# Reading a minibinder interface on an NADPH-dependent FMN reductase

The target is an NADPH-dependent FMN reductase from Thermoplasmata, or possibly one domain of it. Its binding site spans a strand, an acidic loop and the helix that follows the loop.

Target sequence: MKVTILCGSGHAGGSTERMCQVFSEVMESHGVASNIVRLSDLNILDYTGDHEYDDDMESLCRNMESTDLLVFATPIYFNGCSSILKRFIDRLNPYWGSDRSHPKYACAMMCGGSPRCEFSHARSEIKSAVNTVGMEWLGDVCLPGTDKGKIDEAKIREFADSIFNKL

The starting minibinder, 84 residues long: MEEIKELVREGIRIAKENPNDTQLVIKGEGKPYRAKYRLKQAVASGEIKDPEEIKKHLEQLRAAIEDLYNKGLVGKKLLKYLFS

Predicted complex (target, then binder):
Amino acid sequence: MKVTILCGSGHAGGSTERMCQVFSEVMESHGVASNIVRLSDLNILDYTGDHEYDDDMESLCRNMESTDLLVFATPIYFNGCSSILKRFIDRLNPYWGSDRSHPKYACAMMCGGSPRCEFSHARSEIKSAVNTVGMEWLGDVCLPGTDKGKIDEAKIREFADSIFNKL
Amino acid sequence: MEEIKELVREGIRIAKENPNDTQLVIKGEGKPYRAKYRLKQAVASGEIKDPEEIKKHLEQLRAAIEDLYNKGLVGKKLLKYLFS
Repeated sequence: MKVTILCGSGHAGGSTERMCQVFSEVMESHGVASNIVRLSDLNILDYTGDHEYDDDMESLCRNMESTDLLVFATPIYFNGCSSILKRFIDRLNPYWGSDRSHPKYACAMMCGGSPRCEFSHARSEIKSAVNTVGMEWLGDVCLPGTDKGKIDEAKIREFADSIFNKL
Repeated sequence: MEEIKELVREGIRIAKENPNDTQLVIKGEGKPYRAKYRLKQAVASGEIKDPEEIKKHLEQLRAAIEDLYNKGLVGKKLLKYLFS
């Protein structure tokens, strides 16, 4: 059992990365191997309709073939995913109608600076990618009000435990 | 193509030396895919035109990957993807 957590933050040390760390800690406390992949540390080129690219996307996809749960973690910018996560999502286009191996399960963690942050559009976008690849959606958690530099870690732990019970 | 072979060798070395660092594993194991891409682009662009030169580069890349496979440093899936 292996979990891959895609951190869609552009910089280290933020709320998105902290959500990933808390989720990973819970998975490892259950004996589940988990890895955090910071997408900004990889070279992932924009989707252009080409079949191959000079970047890290193919290797990432090969790594995901051994993944059982794929976790999408993103800050919310303008009601949507980060541009970094969206670039990754766009590059999943070749999975449409393919037989390519993929993770069985997916879930999402989203955070927004405003207490009134809207999450439904980002959720819909991530679920569309999940469905296109053929992964089973297990749910999401949304943390508003993160501009104060604090996140509700208990909510992330509870979510991670809930996801573990569905594996 | 010597630079491409070194890229592949170095990438696999980094991945094997850092097995618990997912970023380094992904980047290192990605080098063979990028090497194949760059060779294909050099052919498509006309940078390499001579059929014997093309064949030589493909054989050298294949030999490097097969050597890594025989040493247990890469898997059969990589060999199949690159040369099927």

All structures and binding effects described here come from computation, and only experiments could confirm them.

The binder initially docks mainly through helix 2. Its T22 and Q23 meet the target's strand (N35 to V37), and its I26 rests on the target's V37, L42, S59 and L60. Farther along, binder R34, Y37, R38 and K40 face the acidic loop, E52 to D55. Each variant is made from the best design so far, the current lead, and compared with it.

## Helix 3 and the middle of helix 2

With L61→K in the binder's helix 3, the modelled interaction gets weaker. The leucine has no stable contact with the target, and the variant cannot be placed reliably, so the contacts offer no explanation. The starting design remains the current lead.

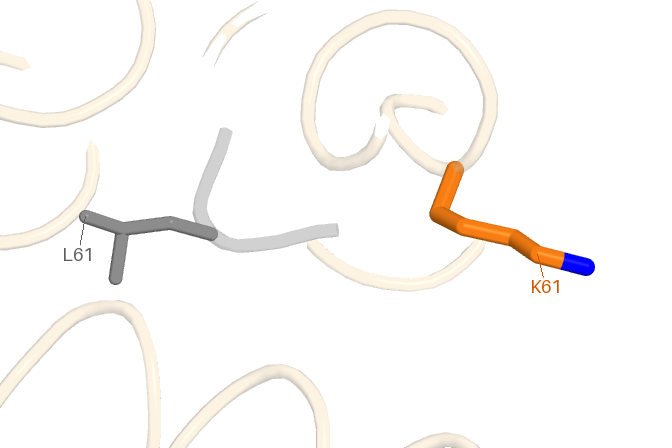
Binder L61→K overlaid on the earlier pose, with the old side chain gray and the new one orange; target residues, blue in these close-ups, are too distant to appear. In every panel, a dashed line is a polar contact in that particular model; the description keeps to bonds found in a majority of the models.

E29→D, in helix 2, scores below the current lead. The glutamate only grazes the target's S59, and aspartate offers the same charge on a side chain one carbon shorter. Reach may matter here, but the variant's docking is too uncertain to tell.

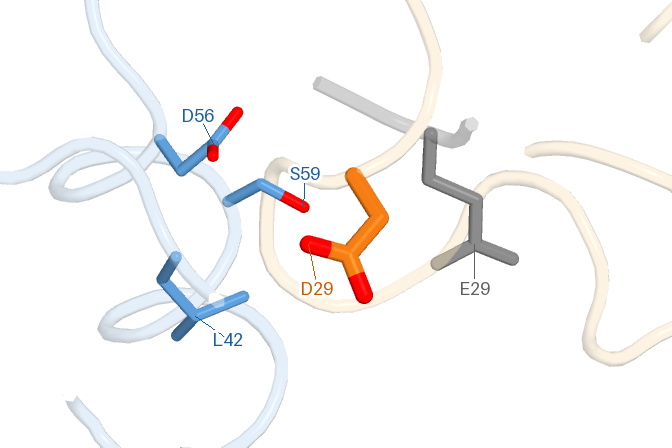
Binder E29→D overlaid on the earlier pose, near target L42, D56 and S59.

R34→I brings a predicted loss. The binder's arginine lies against the target's D54 and D55, forming a salt bridge with D54 and a hydrogen bond to its backbone. The variant has no dependable pose, but an isoleucine side chain can make neither bond, which probably suits it poorly to this acidic loop.

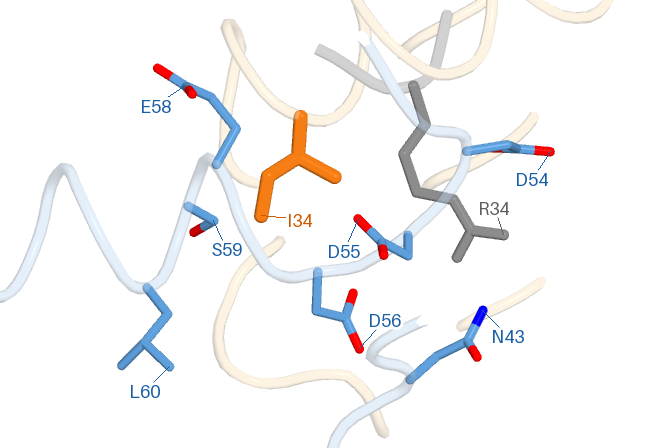
Binder R34→I overlaid on the earlier pose, with target D54, D55, D56 and their neighbours.

Predicted affinity increases greatly with P32→F. Neither residue holds a contact with the target. Elsewhere, binder Y81 gains a hydrogen bond to target E65, while binder K27 loses its hydrogen bond to the D41 backbone and its salt bridge with D56. Proline lacks the backbone NH that helical hydrogen bonding needs, so replacing it may steady helix 2. This variant becomes the current lead.

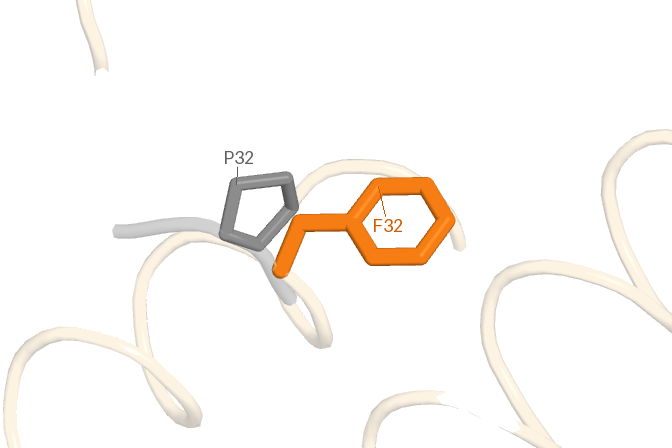
Binder P32→F, with no target residue near enough to draw.

## Helix 2 along the acidic loop

Q41→K leaves predicted affinity about the same. The substitution adds positive charge just beyond the binder's loop-facing residues, but neither side chain settles against the target. Q41 stays.

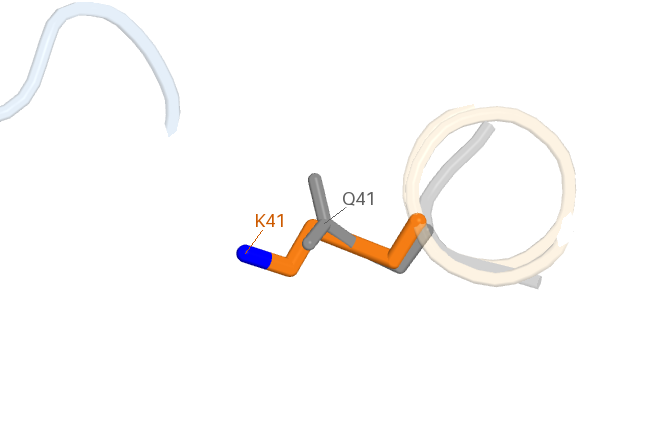
Binder Q41→K, with no target residue in range.

R38→F is expected to reduce affinity sharply. The binder's phenylalanine still lies against target D54, as the arginine does, but the salt bridge is gone. New packing between binder K40 and target E52 does not compensate. The likely lesson is that D54 needs a charged partner as well as a surface to touch.

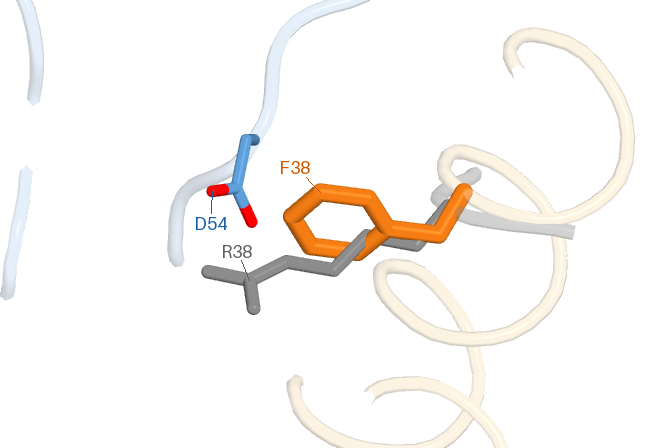
Binder R38→F beside target D54.

R34→Y scores far below the current lead. It removes the arginine that packs against the target's D54 and D55 and pairs with the D54 carboxylate, and no convincing binding arrangement emerges. Tyrosine can donate a hydrogen bond, but a neutral ring is apparently a poor substitute here.

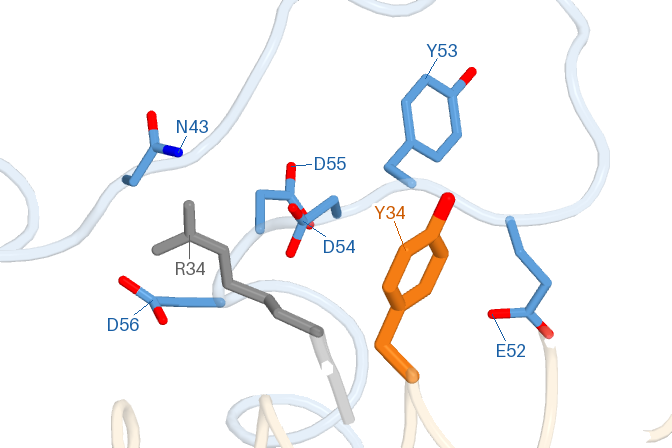
Binder R34→Y with target N43 and the stretch from E52 to D56.

For R34→K, the modelled interaction gets much weaker. Lysine keeps the positive charge and the packing against target D54 and D55, but its salt bridge goes to D56 instead of D54. Charge alone therefore seems insufficient. Arginine's longer reach and flat guanidinium group, which can donate several hydrogen bonds, may be what fits this spot.

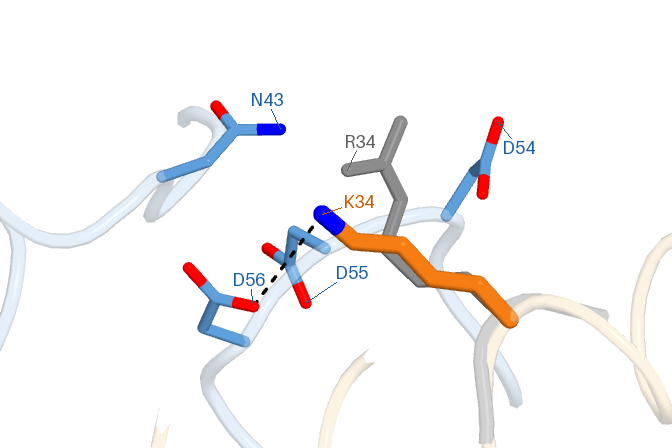
Binder R34→K near target N43, D54, D55 and D56.

## Helix 3 and the central contacts

A64→E, in the binder's helix 3, gives a large predicted gain. Position 64 has no lasting target contact before or after, yet the interface shifts. Binder E29 now hydrogen-bonds to target S59 and packs against S59 and R62. Meanwhile, the binder's G30 backbone loses its hydrogen bond to S59, its Y33 leaves S59, and its Y81 leaves R62. The effect appears indirect, and the contacts do not reveal how it arises. The current lead now carries P32→F + A64→E.

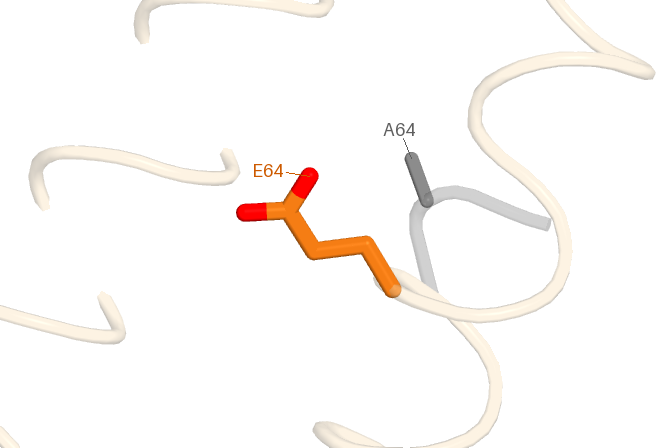
Binder A64→E, with no target residue close enough to show.

Predicted affinity decreases steeply with R34→F. The ring touches target D54 but gives up the arginine's salt bridge and its contact with D55. Binder R38 also loses its hold on D54, and binder K77 its salt bridge with target E58. New bonds from binder K27 to the D41 backbone and from binder K36 to E52 do not make up for this. R34 may thus help position neighbouring contacts as well as making its own.

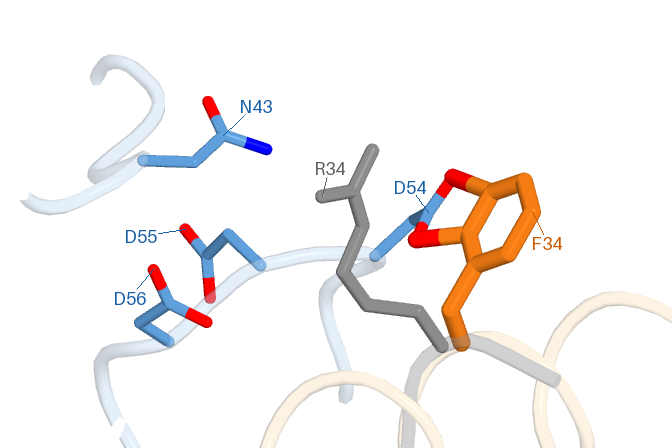
Binder R34→F near target N43, D54, D55 and D56.

E29→D, made in this new background, produces a large predicted loss. The binder's glutamate now has a hydrogen bond to target S59 and a salt bridge with R62, and it packs against both. Aspartate merely brushes S59, presumably because it is too short. Binder Y33 picks up contacts with both residues, but the binder's L73 backbone loses its hydrogen bond to R62. Binder K77 loses its pairing with E58 and moves away from target R100, ending up near the equally positive R62.

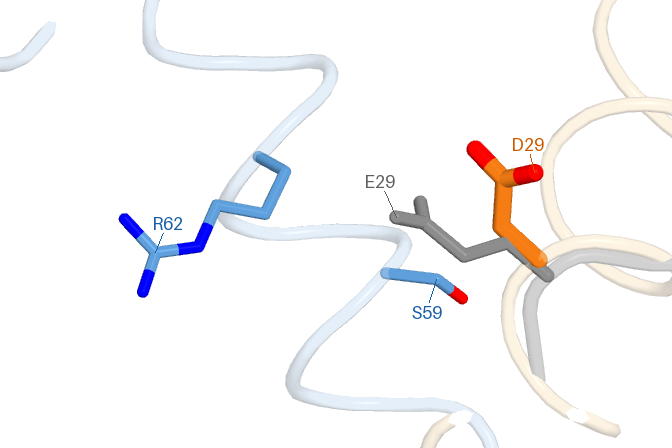
Binder E29→D with target S59 and R62.

## Helix 4 and the periphery

K77→R, in the binder's helix 4, scores level with the current lead. The lysine forms a salt bridge with target E58 while sitting close to the like charge of R100. Arginine drops that bridge and packs against R100, still with the charges close. Guanidinium groups can stack despite their repulsion, so the changes may roughly cancel. K77 is retained.

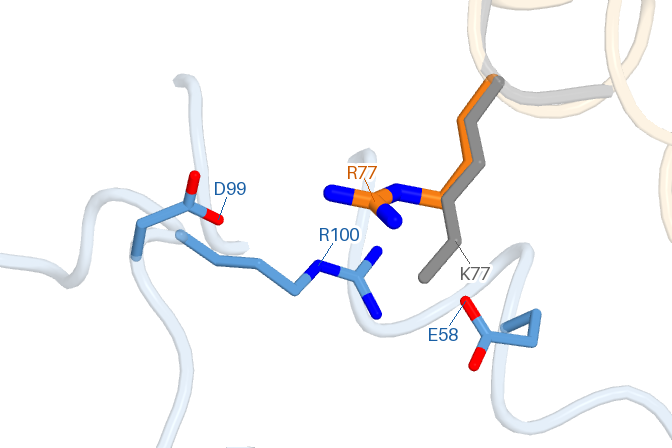
Binder K77→R among target E58, D99 and R100.

Repeating Q41→K on the current lead again has little predicted effect. Neither residue at this binder position engages the target, which suggests that extra positive charge is of little use without a partner in reach.

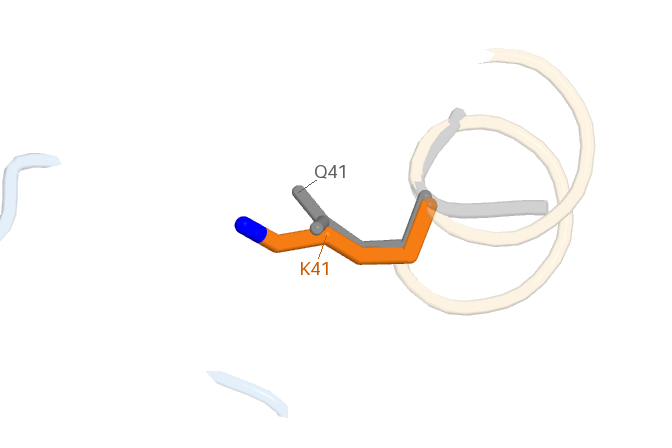
Binder Q41→K, with no target residue near enough to appear.

With H57→F, the modelled interaction is essentially unchanged. This swaps a polar ring for a hydrophobic one in the binder's helix 3, and neither keeps up a contact with the target. The histidine stays.

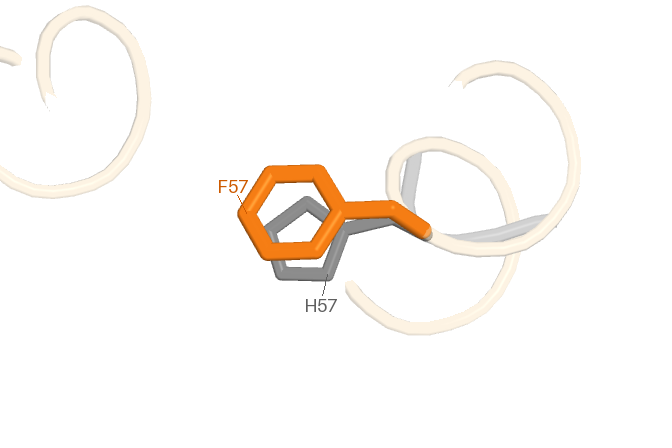
Binder H57→F, with no target residue within drawing distance.

Q60→S is not expected to alter affinity appreciably. Shortening this polar side chain, also in helix 3, neither removes nor creates a persistent target contact. The substitution is not carried forward.

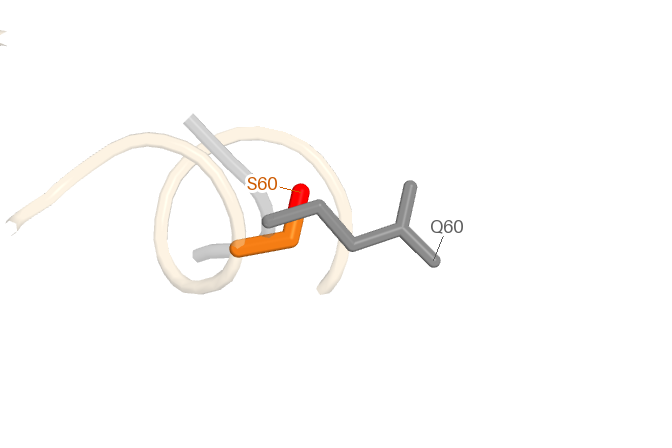
Binder Q60→S, with no target residue shown because none is close.

## The strand contact and helix 3

Q23→L scores far below the current lead. The binder's glutamine packs against target V37 and hydrogen-bonds to the backbone of target R38. Leucine cannot make that bond and lies against D41 and L42 instead. Binder K27 gains a hydrogen bond to the D41 backbone and binder Y33 touches S59. However, the binder's E29 loses its hydrogen bond to S59, its L73 the bond to R62, and its K77 the bridge to E58. The glutamine amide plausibly anchors this end of helix 2 and keeps the rest aligned.

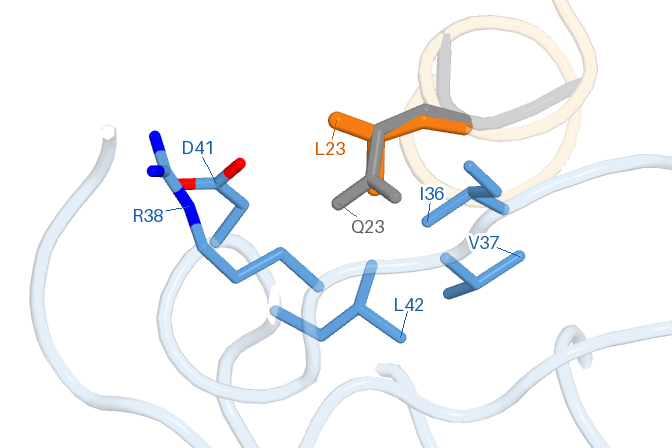
Binder Q23→L near target I36, V37, R38, D41 and L42.

L61→K now leaves predicted affinity about where it is. Neither side chain makes a regular contact with the target. The same substitution gives a predicted loss in the starting design, so its effect seems to depend on the rest of the binder, in a way the contacts do not explain. L61 stays.

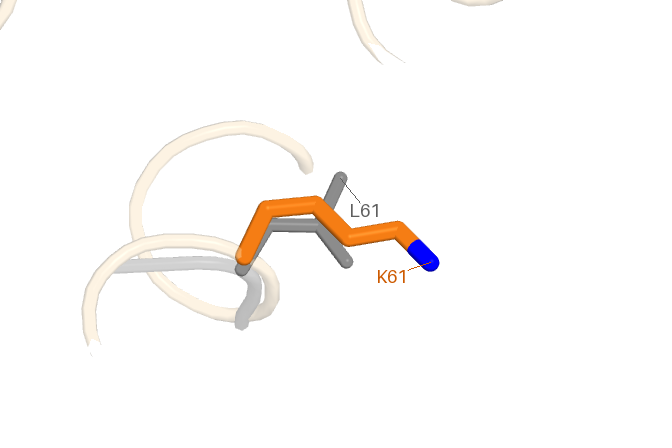
Binder L61→K, with no target residue close enough to include.

## The whole interface

The best design overall carries P32→F + A64→E. It scores far above the start, and its interface is predicted with confidence.

Final sequence: MEEIKELVREGIRIAKENPNDTQLVIKGEGKFYRAKYRLKQAVASGEIKDPEEIKKHLEQLRAEIEDLYNKGLVGKKLLKYLFS

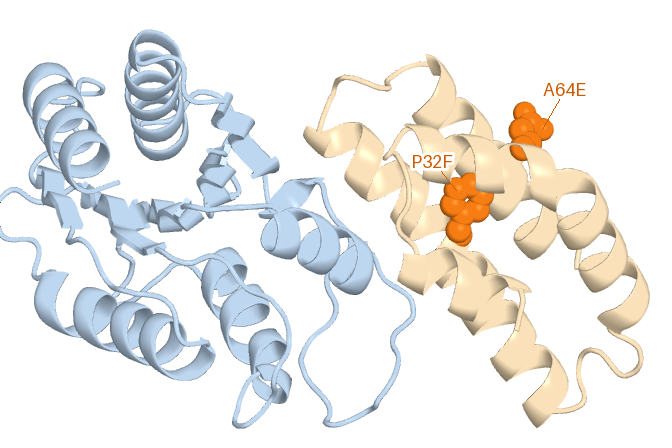
The final complex, with the target pale blue, the binder pale orange and the side chains that differ from the start as orange spheres.

The predictions favor a binder whose helix 2 presents well-placed polar side chains on either side of a hydrophobic contact. At the target's strand, they favor glutamine at binder position 23, bonding to the backbone. At the target's S59 and R62, they favor the reach of glutamate at position 29. At the acidic loop, they favor arginines at 34 and 38, both paired with D54.

Other modelled contacts are never substituted, so their preferences remain untested. Binder I26 supplies the hydrophobic contact with the target's V37, L42 and L60, and binder T22 hydrogen-bonds to N35. Binder Y37 lies along the loop, while binder K40 and Y81 engage target E52.

Away from direct contact, the predictions favor phenylalanine over proline at binder position 32 and glutamate over alanine at 64. In the backgrounds tried, they are indifferent to the substitutions at 41, 57, 60 and 77. They argue against leucine at 23, aspartate at 29, a hydrophobic or aromatic replacement for either arginine, and even the seemingly conservative lysine at 34.